# A nanobody against glucose 1-dehydrogenase

The target is glucose 1-dehydrogenase from Lactobacillales: MGKLANKVAIVTGGASGIGKGIAELYAKEGAKVVVADYNLAGAQAVVQAIETNGGIATAFEVDVAVNAKMLALVHYAINTYGTIDILVNNAGIMDHNEPVAEIQTEKFEHIFAVNVYSVMYGMRAVVDYWLAEDKPGNIINVTSIGGLLTGVAGTTYTASKHAVTAMTKSTAFMYVNKGIRVNGIAPGGVATNIASTMTDLSDFGNSRIGQVAALNPRIGQPNEIATVAVFLASDDASFVTGTIIVADGGFTAGLL

The starting nanobody, numbered sequentially along its chain: QVQLVESGGGLVQAGGSLRLSCAASGADVTFADMTWFRQAPGKEREFVAAVNFGDGKTTYLPSVKGRFTISRDNAKNTVYLQMSSLKPEDTAVYYCGGELATVTFGGSSPYYWGQGTQVTVSS

Backbone model:
């Protein structure tokens, strides 16, 4: 039996990257996983890979920026698997390294809707359920080192991930006596392969961020975040709540 | 601008073969994985096959395993779907999708879709 045997988990942003790694490793550890993503076909591919390896998963198409859709996601998990034990809020989008003078209001609002409001919607939905049912629960929020310091993304993304850090700590504090654990993971740079350079980056922003990039000892893989997410979801982390675990290969060790 | 373009669709008799291609264009990009999916009229999109660009691992929908082969050509930034022993139930629009292998600091990598190519298998 794996570390998450018979647990029911939702992973948002589960079709790709870190979320895919978490979904796959959770299923390998015995969880029943709802792979939630805007990209339904990508979520279905993850489910098929999980099922091929003997795991249990389903795909759910969701725009995490929409409260009604996040509520539908939580109801789906409960209806499909009978409960929800673990919520992983991983869905998120980067900005294009824009400094504040280059921020477009509509893009700012969209990034906050995806990166911040979705986390609040998901946490509220599962906490409401756990309180009503008098059940324990576990939330893992994928933040970023950009949620603890600056220098890895633009102003909007950085602000959004600091908000998630704050909500993680606050929610852990508020519900510590209700059997609900809430933790974050702050990844450094992660890619599944040799990374491409993103296009449409702010020239000014990129020049600033590029000066910090030399401190990064290496780029990590999604599985190197997924193993931390397994630990936080497991009973091995029963005394761990309210913290943000940095997983960055030492990138920020001299700065935080 | 990154774009995925499918080609190779068409009309084929049952038992026949087709080779679909999905080529990426726009800038020098690397994908983490690529996926074929299909959508028949009135049905939901259905995963068909995926290949991981890092380790080459492939995954298939059970009903196509043994008949379809997904492969890649990293030098041409192209993925293929070799379809053989085609059945009328394989009739659909076939789409490719791919996750970029970008560095992120949390959150999801960008994902791109093609426009689709029609495959019609007559009995």
């Amino acid at each position: 039996m794996g570390k998450l045997a018979n647990k029911v988990a939702i992973v948002t942003g589960g079709a790709s990257g870190i979320g895919k790694g978490i979904a796959e490793l959770y299923a390998k550890e015995g969880a029943k996983v709802v792979v939630a993503d805007y990209n339904l076909a990508g979520a279905q591919a993850v489910v098929q890979a999980i099922e091929t390896n003997g795991g249990i998963a389903t795909a759910f198409e969701v725009d995490v920026a929409v409260n009604a859709k996040m509520l539908a996601l939580v109801h789906y998990a409960i209806n499909t698997y009978g409960t929800i034990d673990i919520l992983v809020n991983n869905a998120g989008i980067m900005d294009h390294n824009e400094p504040v003078a280059e921020i477009q209001t509509e893009k700012f609002e969209h990034i906050f809707a995806v990166n911040v409001y979705s986390v609040m919607y998901g946490m509220r939905a599962v906490v409401d359920y756990w309180l009503a049912e008098d059940k324990p629960g576990n939330i893992i929020n994928v933040t970023s080192i950009g949620g603890l310091l600056t220098g890895v993304a633009g102003t909007t993304y950085t602000a959004s991930k600091h908000a998630v850090t704050a909500m993680t700590k606050s929610t852990a504090f508020m519900y510590v006596n209700k059997g609900i654990r809430v933790n974050g993971i702050a990844p450094g740079g992660v890619a599944t392969n040799i990374a491409s350079t993103m296009t449409d980056l702010s020239d000014f922003g990129n020049s600033r961020i590029g000066q910090v990039a030399a401190l990064n000892p290496r780029i990590g893989q999604p599985n190197e975040i997924a193993t931390v997410a397994v630990f936080l979801a497991s009973d091995d982390a029963s005394f761990v709540t309210g913290t943000i675990i940095v997983a960055d290969g030492g990138f920020t060790a001299g700065l935080l | 601008q990154v774009q995925l373009v499918e080609s190779g669709g068409g009309l084929v008799q049952a038992g026949g073969s087709l080779r679909l291609s999905c080529a990426a264009s726009g800038a020098d990009v690397t994908f983490a994985d690529m996926t074929w999916f299909r959508q028949a009229p009135g049905k939901e999109r259905e995963f068909v096959a995926a290949v991981n660009f890092g380790d080459g691992k492939t995954t298939y929908l059970p009903s196509v395993k043994g008949r379809f082969t997904i492969s890649r050509d990293n030098a041409k930034n192209t993925v293929y779907l070799q379809m053989s022993s085609l059945k009328p139930e394989d009739t659909a629009v076939y789409y490719c999708g791919g996750e970029l292998a970008t560095v992120t600091f949390g959150g999801s990598s960008p994902y791109y879709w093609g426009q689709g190519t029609q495959v019609t298998v007559s009995s």

All structures here were computed, and every effect comes from comparing predicted interfaces rather than from measurement.

## CDR1 and the CDR3 loop

The first variant, F31L+D33R+S108D, was predicted to bind much more weakly than the starting design. Originally, the binder's F31 had grazed target N193, D33 had formed a salt bridge with target K20, and S108 had shared a backbone hydrogen bond with target G92. The variant could not be placed reliably. Arginine facing a lysine may have been repulsive, but the three substitutions were not separated.

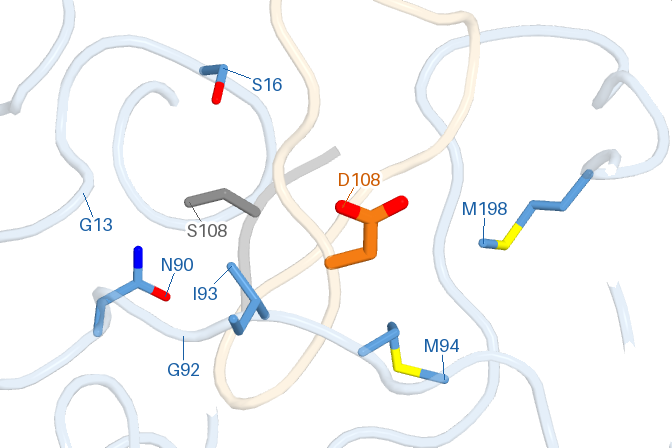
S108D laid onto the earlier pose near target S16, N90 and G92, with the old side chain gray, the new one orange and target residues blue. Only one of the repeated predictions is pictured each time, with dashes for its possible hydrogen bonds; some don't hold up in repeat predictions, and the text doesn't count them.

With V103A, predicted affinity decreased sharply. This CDR3 valine had rested against the target's G189, A195 and I219, and the alanine variant had no dependable binding mode. A lone methyl group probably left too much of that nonpolar space unfilled.

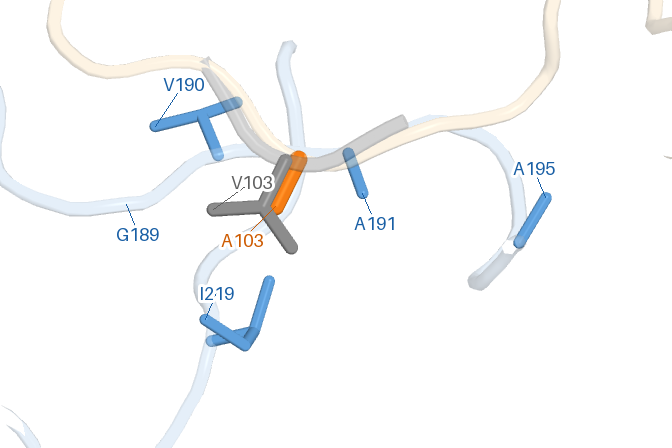
V103A beside target G189, A195 and I219.

F105N also made the modelled interaction far weaker. The binder's phenylalanine had nestled among target I145, V152, G188, G189 and F251, while its backbone hydrogen-bonded to S144 and Y157. No convincing complex emerged with asparagine, whose small polar amide seems a poor substitute for a ring in such hydrophobic surroundings.

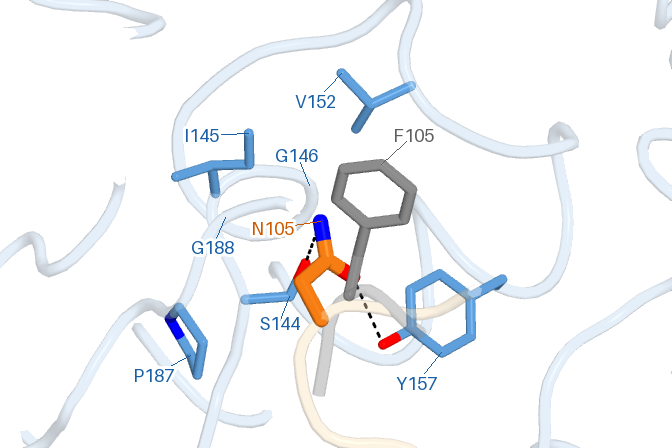
F105N with target S144, I145, V152 and Y157.

Predicted binding was reduced by S108T. The threonine kept the backbone hydrogen bond to target G92 and added another to that residue's backbone, while binder F105 gained contact with target M94. These gains do not explain the loss, and serine stayed.

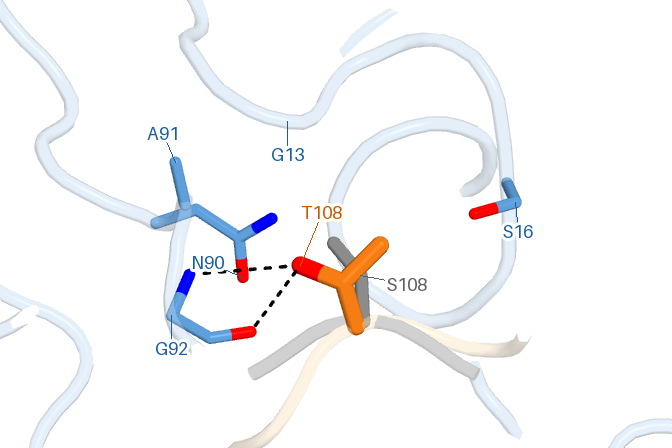
S108T near target N90, A91 and G92.

G106Q was predicted to bind much more weakly. This CDR3 glycine had lightly brushed the target's I18, V142, T143, S144, Y157, P187 and G188, and with glutamine the model found no trustworthy fit. So enclosed a position probably had little room for a long side chain. The starting design remained the current lead.

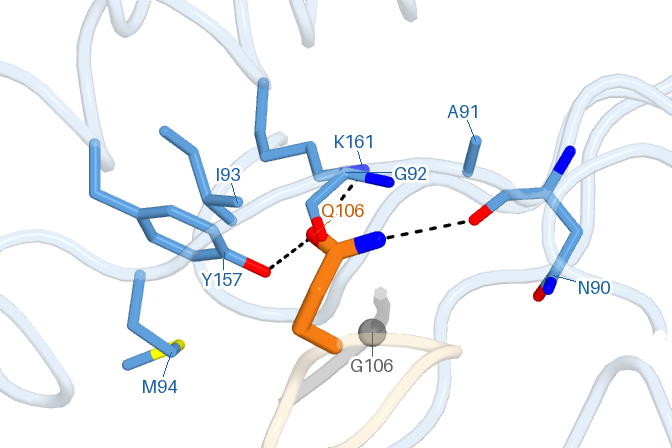
G106Q among target N90, G92, Y157 and K161.

## The CDR2 edge and the end of CDR1

Predicted affinity increased with G54S, which became the current lead. The CDR2 glycine had only skimmed target N193, and the serine just as lightly touched T192. Serine restricts the backbone more than glycine and may have steadied the loop, but the contacts offer no clear explanation.

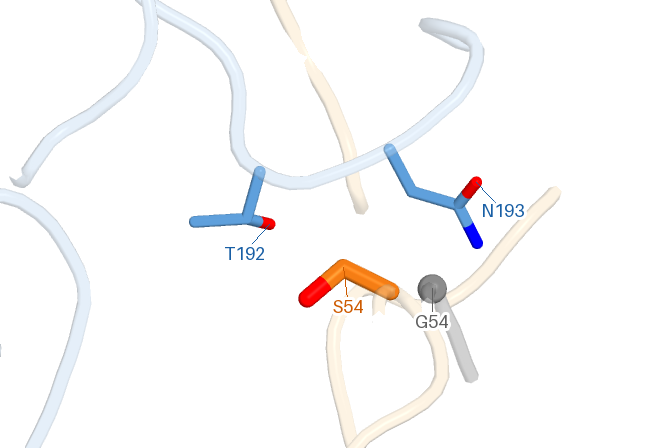
G54S next to target T192 and N193.

Adding T35I made the modelled interaction stronger, and it too was carried forward. Threonine at this CDR1 position had made no consistent contact, whereas isoleucine leaned against target A41. Both are branched near the backbone, but isoleucine is longer and has no hydroxyl, which plausibly suited the alanine's methyl group. It joined binder F37 against the same helix residue.

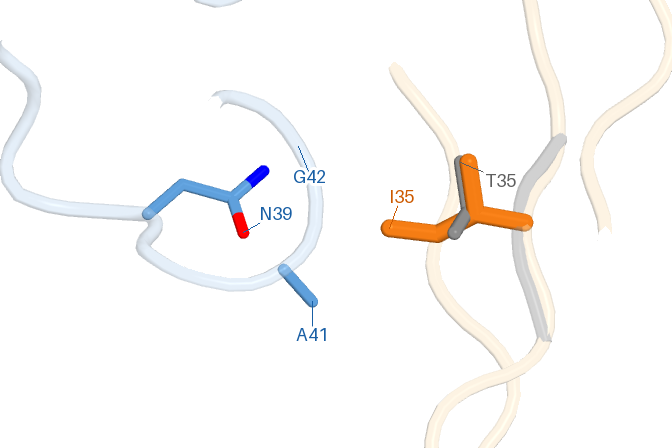
T35I with target N39, A41 and G42.

## CDR3 around target Y157 and CDR1 at N193

V103D+G107M+S108N greatly reduced predicted binding. In the current lead, V103 lay against target G189 and I219, the G107 backbone hydrogen-bonded to target Y157, and S108 bonded to the backbone of target G92. The variant had no reliable placement. Charge in a nonpolar site and added bulk in the loop were both possible causes.

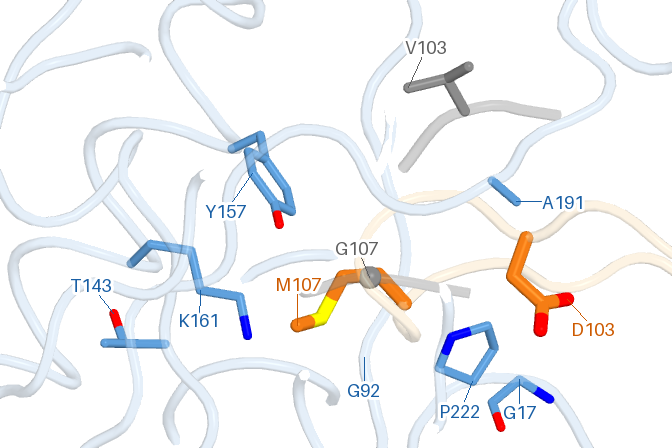
G107M and V103D with target G92, Y157, K161 and A191.

For I35L+G107K+Y111R, predicted affinity fell steeply. The substitutions altered the binder residues touching target A41, Y157 and N39, respectively, and no credible complex remained. Losing both a compact glycine and an aromatic ring to long, charged side chains may have been costly, but the result said little about leucine at 35.

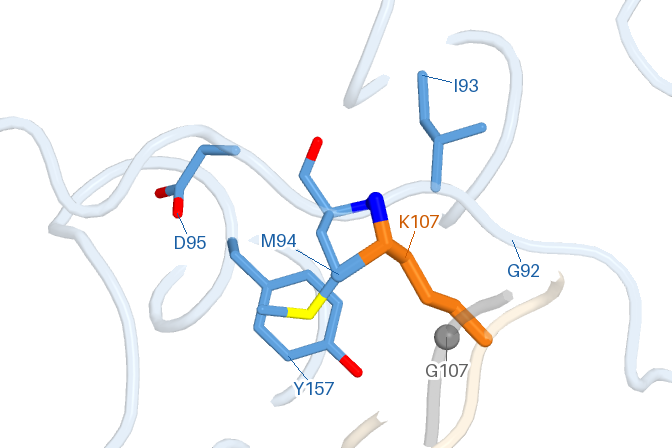
G107K near target G92, M94, D95 and Y157.

F31G was predicted to bind far more weakly. By now the binder's F31 made a backbone hydrogen bond to target N193, which glycine could in principle have kept. Yet the variant's position on the target was uncertain, so the ring may have helped to shape CDR1.

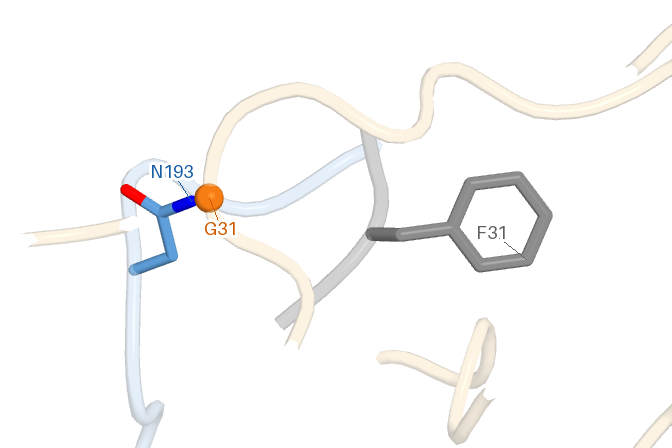
F31G laid onto the earlier pose, beside target N193.

The modelled interaction became much weaker with F105L. Leucine is hydrophobic, but the model could not settle on a complex that replaced phenylalanine's contacts with target I145, V152, G188, G189 and F251. Together with the asparagine result, this suggested that the pocket favored the size and flat shape of an aromatic ring.

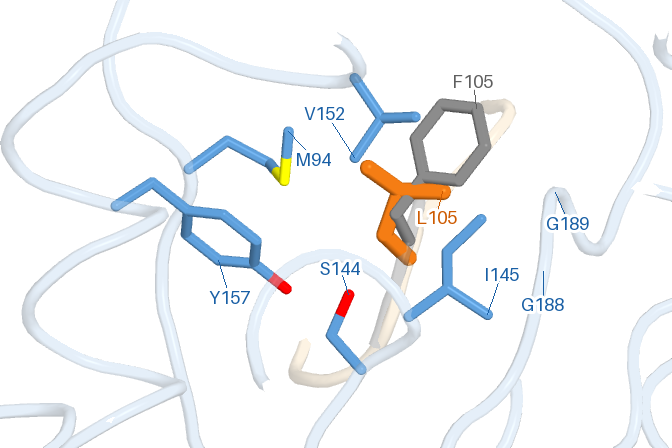
F105L among target I145, V152, G188 and G189.

F31Y sharply reduced predicted binding. It added only a hydroxyl to the binder residue whose backbone bonded to target N193, yet left no dependable binding mode. That contact does not explain the sensitivity, and keeping a ring was apparently not enough.

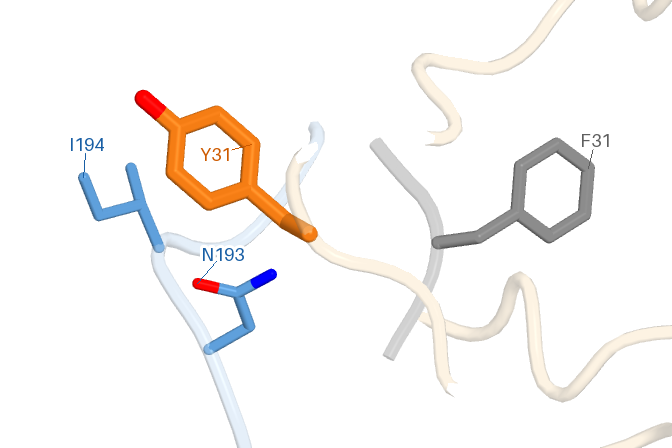
F31Y laid onto the earlier pose, near target N193 and I194.

Predicted affinity also decreased greatly with F31T. The small, polar threonine gave no reliable complex in which to look for the bond to target N193. As with glycine and tyrosine, the cause may have lain in how phenylalanine fitted within the binder itself.

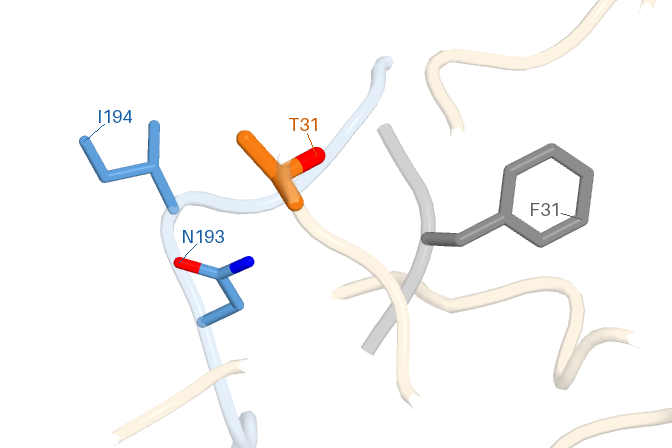
F31T laid onto the earlier pose, with target N193 and I194.

## The flanks of CDR3 and the neighboring loops

Y111T was predicted to bind much more weakly. The binder's tyrosine had lain against target N39, and the threonine variant could not be positioned with confidence. A short side chain probably could not replace the broad surface that the ring offered to the asparagine.

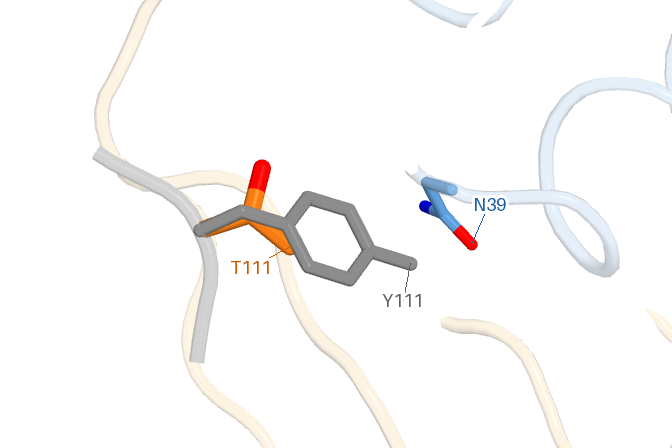
Y111T beside target N39.

G107M on its own made the modelled interaction far weaker. The glycine backbone had hydrogen-bonded to target Y157, while methionine yielded no convincing fit. The loop likely needed glycine's small size or flexibility here. This substitution alone could have accounted for the loss with V103D+G107M+S108N.

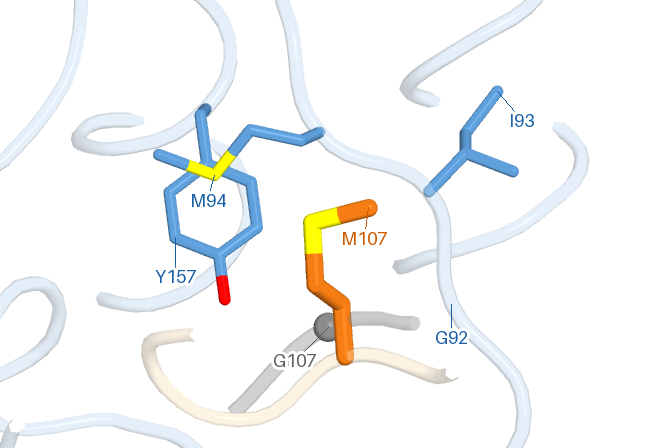
G107M with target G92, I93, M94 and Y157.

With E99N+G107Y+P110R, predicted binding was again greatly reduced. In the current lead, E99 only grazed target S16 and G17, G107 bonded to target Y157, and P110 sat against target M198. The variant had no trustworthy placement. Bulk at 107 was a suspect, though the other two substitutions may have contributed.

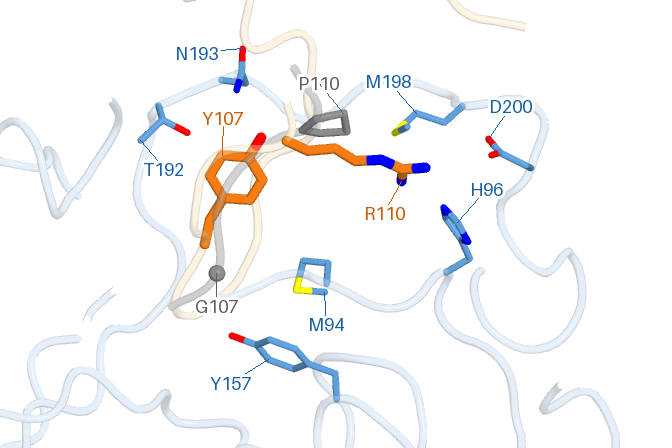
G107Y and P110R near target M94, Y157, M198 and D200.

A32G+K57R+F105Y was predicted to bind more tightly, and all three substitutions were kept. In CDR1, glycine at 32 brushed target T192 and N193 as alanine had, and in CDR2 neither lysine nor arginine at 57 made a lasting contact. Tyrosine at 105 preserved the backbone bonds to target S144 and Y157 and the ring contacts with I145, V152, G188, G189 and F251. That fitted a preference for an aromatic residue, but the unchanged contacts did not explain the gain or single out any substitution.

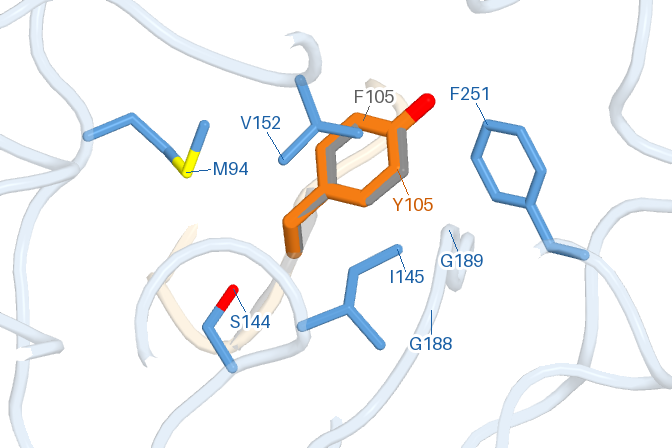
F105Y among target S144, I145, V152 and F251.

## What the target wants

The best design combined A32G+T35I+G54S+K57R+F105Y. It had a confidently modelled interface and was predicted to bind much more tightly than the starting nanobody.

Its sequence: QVQLVESGGGLVQAGGSLRLSCAASGADVTFGDMIWFRQAPGKEREFVAAVNFSDGRTTYLPSVKGRFTISRDNAKNTVYLQMSSLKPEDTAVYYCGGELATVTYGGSSPYYWGQGTQVTVSS

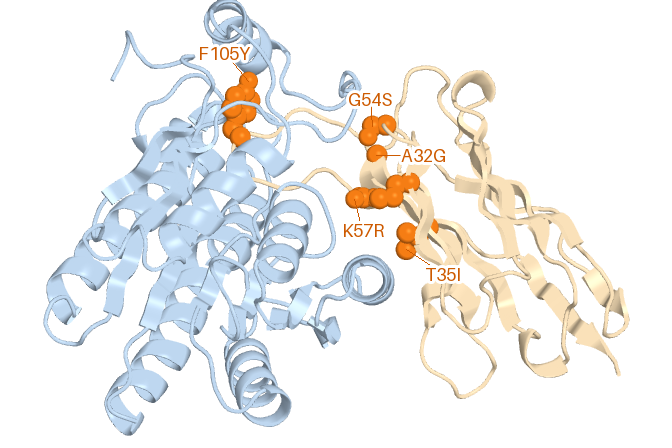
The whole final complex, with the target pale blue, the binder pale orange and side chains that differ from the start as orange spheres.

The predictions favor a binder built around CDR3, with an aromatic ring at 105 in the pocket around target I145, V152 and F251, and valine at 103 against target G189 and I219. They favor glycines at 106 and 107, serine at 108 beside target G92, and tyrosine at 111 against target N39. Backbone hydrogen bonds from this loop to target G92, S144, Y157, V190 and S196 suggest that its shape matters as much as its side chains.

Outside CDR3, the models favor phenylalanine at 31, serine at 54 and isoleucine at 35 against target A41. The best design also kept D33 paired with target K20, and F37, F47 and T59 along the target helix from A41 to A49, though none of those binder residues was tested alone.

The predictions argue against shrinking the side chains at 103 or 111, losing the ring at 105, adding bulk at 106 through 108, and replacing F31, even with tyrosine.